The target is an N-acetyltransferase from Bacillales.

Target sequence: METIVRRATEDDIYDLINLMYEAYEPIRALGINFQSANPTEASIRKNLEENICFILESGDEIVSTLSLRMPWSDNPGPYYFPHIWWFATSPKYKNKKFGSKLLNYVENDYLLNHLNVPAVSLGTADHHPWLIDMYVKKGYQKFGKQDLKKGHITQYLVKVLNQDKFKGTEELKEKFNQVIFEEGETIEI

Starting minibinder: SKLLKDFKSPKNLKELIAFGEKYSKDKGIKNMVEFLKSGKEEEFEIIVKDFEPFIERVDRKMQ

Every structure and binding outcome here comes from computational prediction, and none has been measured.

The first design makes the mutation R57M in helix 4 of the starting binder, our initial reference. The original arginine hydrogen bonds to the backbone of the target's E49 and rests against its E50. With R57M, predicted binding drops. The model can no longer place the binder with confidence. A likely reason is that methionine offers neither a hydrogen bond donor nor a positive charge to this acidic patch. The reference is unchanged.

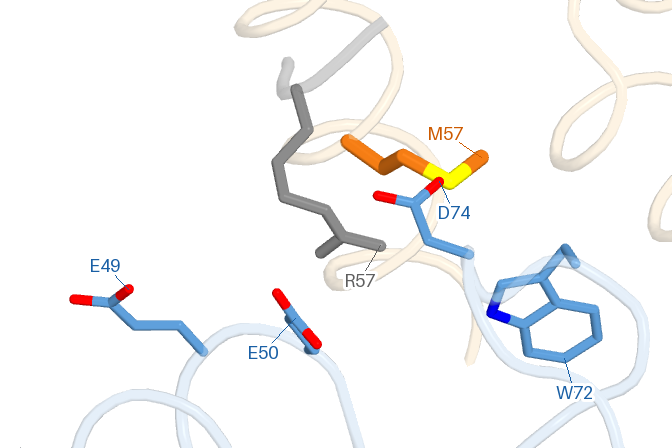
R57M beside the target's E49, E50, W72 and D74, with the old side chain in gray, the new one in orange and target residues in blue. Each close-up shows one of several predicted models, with close polar atoms joined by dashes; only those that persist from model to model count as bonds in the text.

Next is F35R, in helix 3. The binder's phenylalanine sits among the target's M70, P71, W72, L115 and V117. If arginine takes its place, binding is expected to weaken. No reliable complex emerges, probably because this largely nonpolar surface has little to offer a charged group in exchange for the water it would shed. F35 stays.

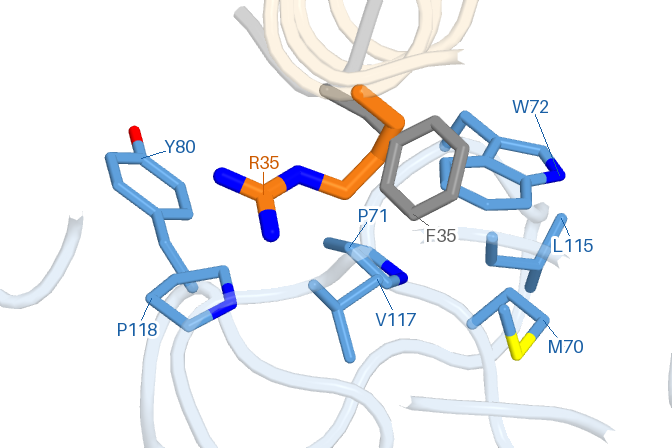
F35R among the target's M70, P71, W72, L115 and V117.

I46A shortens a side chain in helix 4 that leans on the target's H114. Here the mutation raises predicted binding. Alanine only grazes H114, so the gain doesn't come from added contact at this spot. The branched isoleucine may have been crowding the histidine, with a smaller residue letting the helix settle more comfortably. This design becomes the reference.

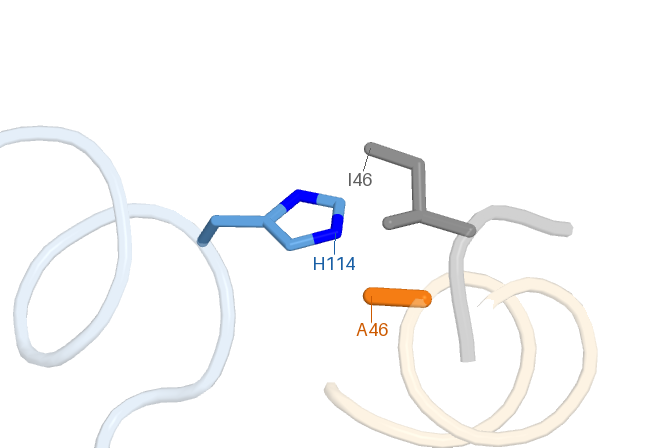
I46A next to the target's H114.

E43D/R57L changes two binder positions at once. In the reference, the loop residue E43 has no consistent partner on the target, while R57 lies against the target's E49 and E50. The predicted change in binding is a large decrease, and the binder has no dependable placement. Losing the arginine is a plausible cause, given R57M, but the shorter acid at 43 could contribute too. Neither mutation is kept.

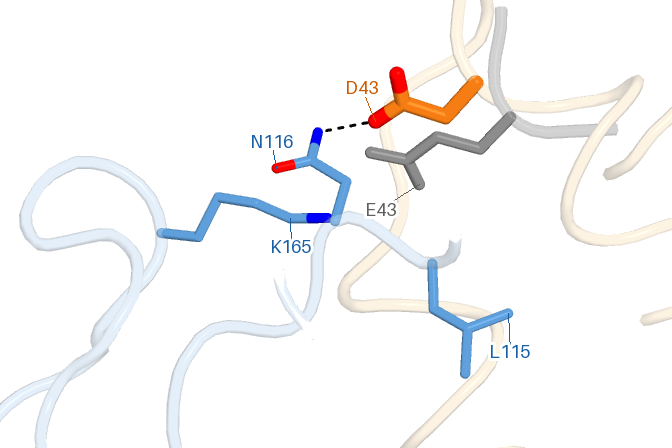
E43D near the target's L115, N116 and K165.

R57F, on its own, puts an aromatic ring where the arginine meets the target's E49 and E50. This variant's modelled binding is far weaker than the reference's. Its position on the target is too uncertain to read contacts from, but the result suggests that bulk can't substitute for a charged, hydrogen bonding tip beside these glutamates. The reference keeps R57.

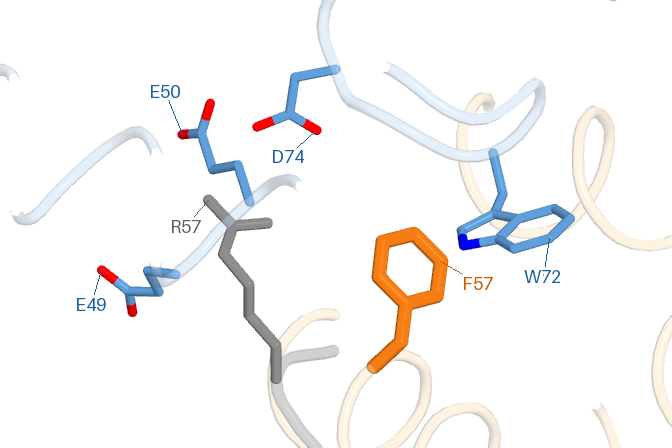
R57F, with the variant laid onto the earlier design's pose, beside the target's E49, E50, W72 and D74.

Elsewhere on helix 4, F51D replaces a phenylalanine that rests on the target's W72. With this mutation, computed binding falls sharply. The model finds no convincing way to dock the binder. Aspartate is short, charged and strongly hydrated, which presumably makes it a poor cover for the broad face of a tryptophan. The design is set aside.

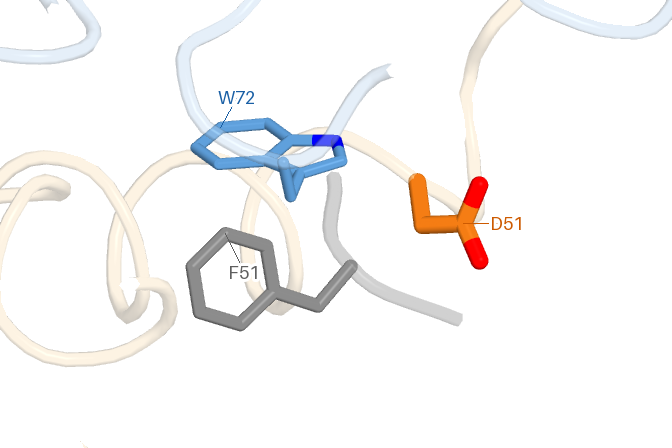
F51D, with the variant laid onto the earlier design's pose, beside the target's W72.

D50E lengthens an acidic side chain in helix 4 by one carbon. The aspartate forms a salt bridge with the target's R7 and hydrogen bonds to its Y110 and H114. If glutamate goes in, binding is predicted to stay about the same. The links to R7 and Y110 survive, the one to H114 goes, and the binder's E34 gains a salt bridge with the target's K175. Either acid seems able to do the main job here, and the reference retains D50.

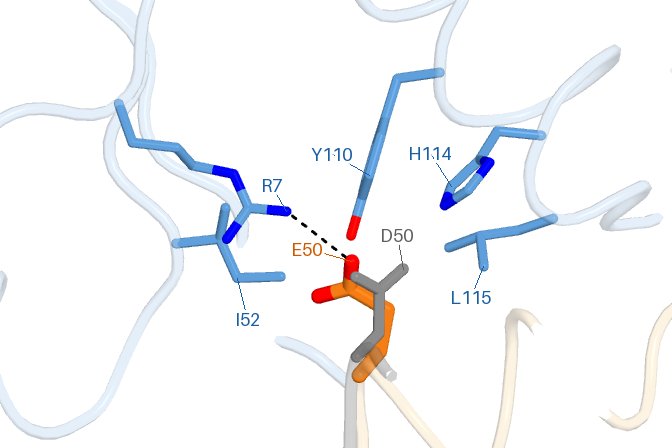
D50E with the target's R7, I52, Y110, H114 and L115.

R60E reverses a charge near the end of helix 4, where the arginine forms a salt bridge with the target's E49. Here the swap lowers predicted binding. The new glutamate finds no lasting partner, and the binder's R57 loses touch with the target's E50. A salt bridge appears between the binder's K61 and the target's D74, but apparently it can't make up for bringing a negative charge toward an acidic surface. R60 stays.

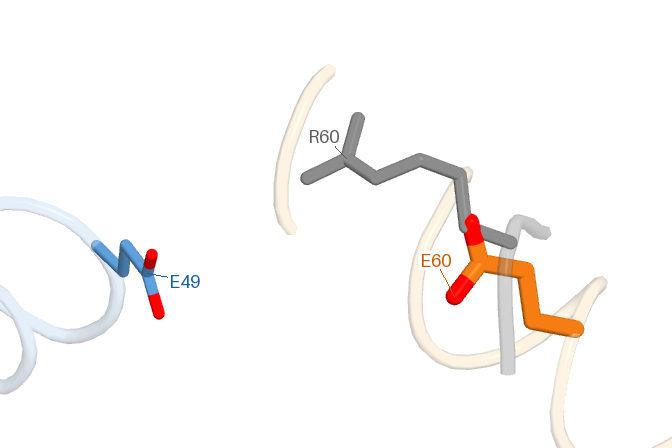
R60E near the target's E49.

K40F sits in the loop between the binder's helices 3 and 4, where the reference's lysine makes no persistent contact with the target. The computed effect on binding is an increase. The phenylalanine settles against the target's V117, and the backbone of the neighbouring G39 gains a hydrogen bond to the target's K165. A hydrophobic anchor may be holding the loop where its backbone can also take part. The new reference carries I46A and K40F.

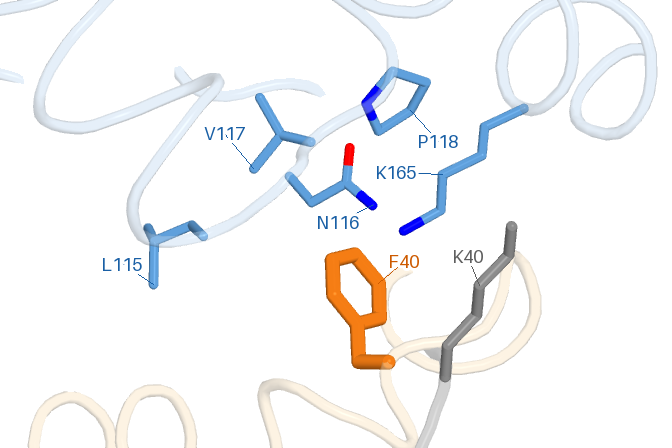
K40F beside the target's L115, N116, V117, P118 and K165.

M32F/R57Y adds an aromatic residue to each of helices 3 and 4. The binder's M32 just brushes the target's W72, and in this reference R57 forms a salt bridge with the target's D74. The variant's predicted binding is much weaker than the reference's. The binder docks differently, with F32 against the target's P71 and W72, and Y57 against its W72 and S73. The new rings may favor a poorer arrangement, though their effects can't be separated. Both mutations are dropped.

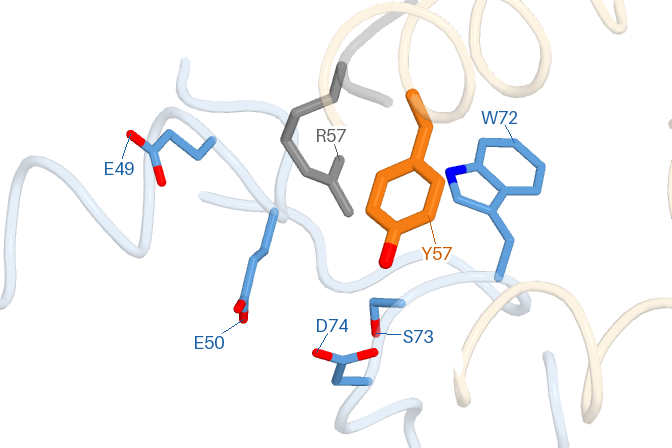
R57Y, with the old binder laid onto the new pose, near the target's E49, E50, W72, S73 and D74.

F51W enlarges the binder ring that lies against the target's W72. With tryptophan here, modelled binding drops steeply. The new side chain still touches W72, so the contacts alone don't explain the loss. One possibility is that the space suits a moderately sized hydrophobic group and the double ring is too big for it. The reference stands.

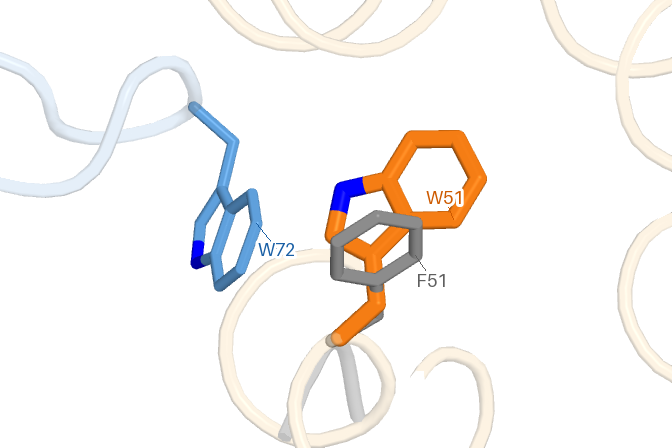
F51W next to the target's W72.

F35V puts a smaller hydrophobic residue in helix 3, where the phenylalanine now touches the target's P71, W72 and V117. If valine is introduced, binding is expected to weaken greatly. The model loses confidence in where the binder sits. Together with F35R, this suggests that the position needs reach as well as nonpolar character, and that valine is too short to span the patch. F35 is retained.

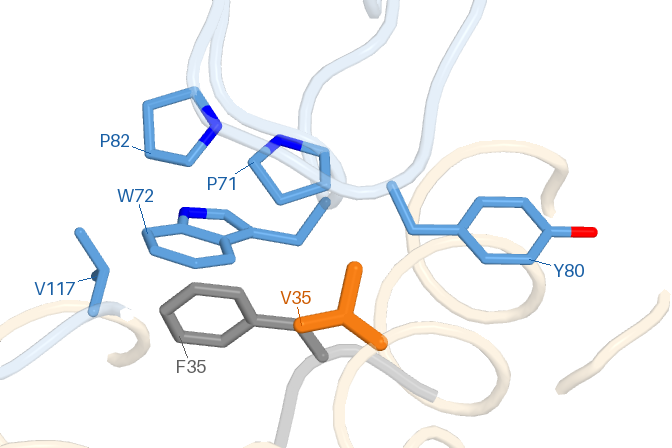
F35V among the target's P71, W72, Y80, P82 and V117.

A46Y returns to the helix 4 position facing the target's H114, which the alanine sits against in the current reference. Here tyrosine lowers computed binding. It also contacts H114, but picks up no new partner for its extra size. Since alanine has come out ahead of both isoleucine and tyrosine, room at this spot is probably limited. A46 stays.

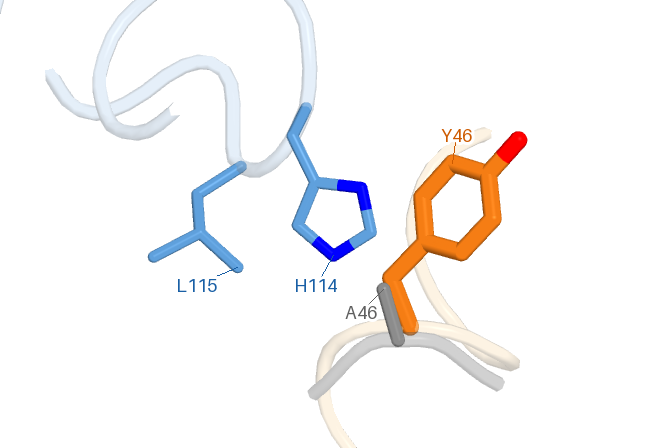
A46Y beside the target's H114 and L115.

S38F changes the end of helix 3, where the serine makes only glancing contact with the target's P118 and K165. The predicted change in binding is a large increase. The phenylalanine nestles against the target's F81, P118 and K167. It seems to fill space that serine left open, meeting an aromatic ring, a proline and perhaps the nonpolar stem of the lysine. S38F joins I46A and K40F in the reference.

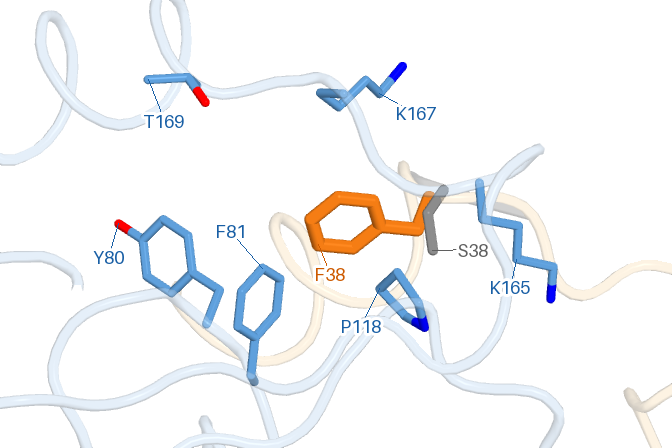
S38F with the target's Y80, F81, P118, K165 and K167.

E34M/F51L alters both helix 3 and helix 4. The binder's E34 lies along the target's Y80 and forms a salt bridge with its K175, while F51 rests on the target's W72. This variant's modelled binding is stronger than the reference's. Methionine gives up the salt bridge and contacts the target's Y80 and E171, leucine keeps the W72 contact, and the binder's N31 slips off Y80. Methionine may suit the tyrosine ring, or leucine may fit more easily beside W72, but neither is tested alone. Both go into the reference.

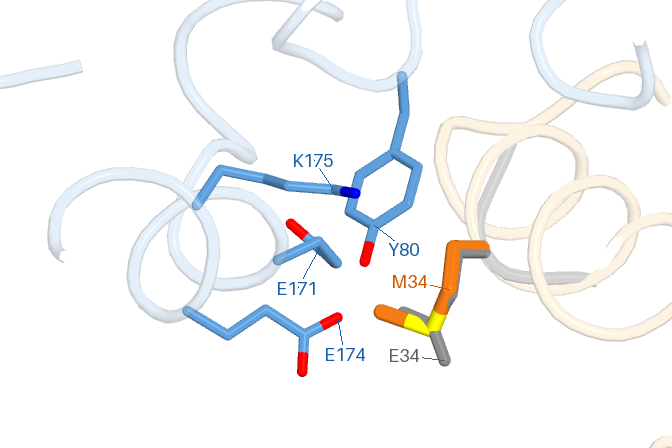
E34M near the target's Y80, E171, E174 and K175.

N31D/R57M changes two binder side chains that hydrogen bond to the target's backbone. N31, in helix 3, bonds to P71, while R57 bonds to E49 and also touches E50. With this pair, predicted binding falls a long way, leaving no trustworthy picture of the complex. R57M was already unfavorable alone, and aspartate lacks the amide that lets asparagine donate a hydrogen bond, so both could contribute. The reference is unchanged.

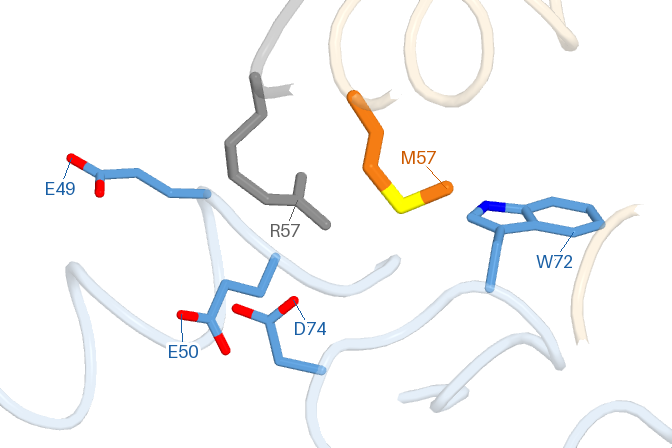
R57M, with the variant laid onto the earlier design's pose, beside the target's E49, E50, W72 and D74.

N31D/E43I combines that helix 3 mutation with one in the loop. N31 bonds to the backbone of the target's P71. The binder's E43 now touches the target's L115, hydrogen bonds to its N116 and forms a salt bridge with its K165. If both mutations are made, binding is expected to weaken severely.

D31 only skims the target around P71, and I43 keeps just the L115 contact. The binder's E42 takes over the links to N116 and K165, but its A46 leaves the target's H114 and its D50 loses the salt bridge to R7. The disrupted polar contacts probably explain the drop, though it can't be pinned on either mutation. Neither is kept.

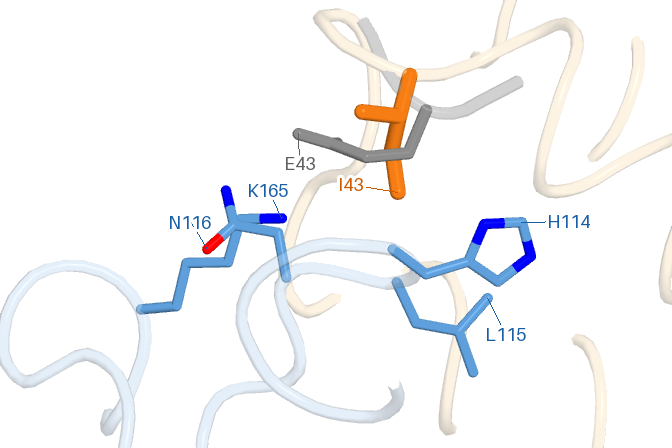
E43I with the target's H114, L115, N116 and K165.

M34H replaces the helix 3 methionine that lies against the target's Y80 and E171. Here histidine keeps predicted binding about steady. It holds on to Y80 but not E171, while the binder's N31 regains contact with Y80. These small changes may offset each other, and the position appears to accept either side chain. The reference keeps M34.

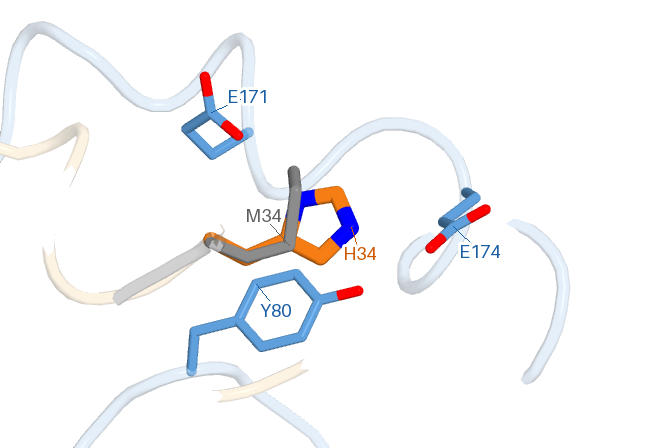
M34H near the target's Y80, E171 and E174.

The best design overall is the starting binder with E34M/S38F/K40F/I46A/F51L. Its predicted binding is far stronger than that of the start, and its interface is modelled with confidence.

Final sequence: SKLLKDFKSPKNLKELIAFGEKYSKDKGIKNMVMFLKFGFEEEFEAIVKDLEPFIERVDRKMQ

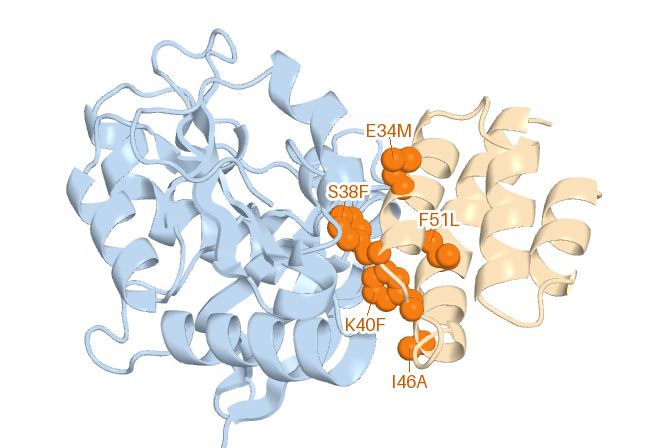
The whole final complex, with the target in pale blue, the binder in pale orange and the side chains that differ from the start as orange spheres.

For this target, the predictions favor a hydrophobic face built from helix 3, helix 4 and the loop between them. Phenylalanine is preferred at binder position 35, across the target's P71, W72 and V117, at 38, against its F81 and P118, and at 40, against its V117. Position 34 can meet the target's Y80 with methionine or histidine.

Size has to match the site. The target's W72 is flanked by the binder's M32, F35, L51 and F54, and position 51 accommodates leucine or phenylalanine but fares badly with tryptophan or aspartate. Position 46, facing the target's H114, does best with alanine among the residues tried.

Around that face, the predictions favor polar side chains matched to the target's charges and backbone. The binder's R57 and R60 suit the acidic patch around the target's E49, and either acid at 50 pairs with the target's R7 and Y110. The binder's N31, bonded to the target's P71, and E43, linked to its N116 and K165, also look worth keeping, although neither is changed in isolation. The changes to avoid are putting a charge into the hydrophobic face at 35 or 51, shrinking 35, adding bulk at 46 or 51, trading R57 for a nonpolar or aromatic residue, and reversing the charge at 60.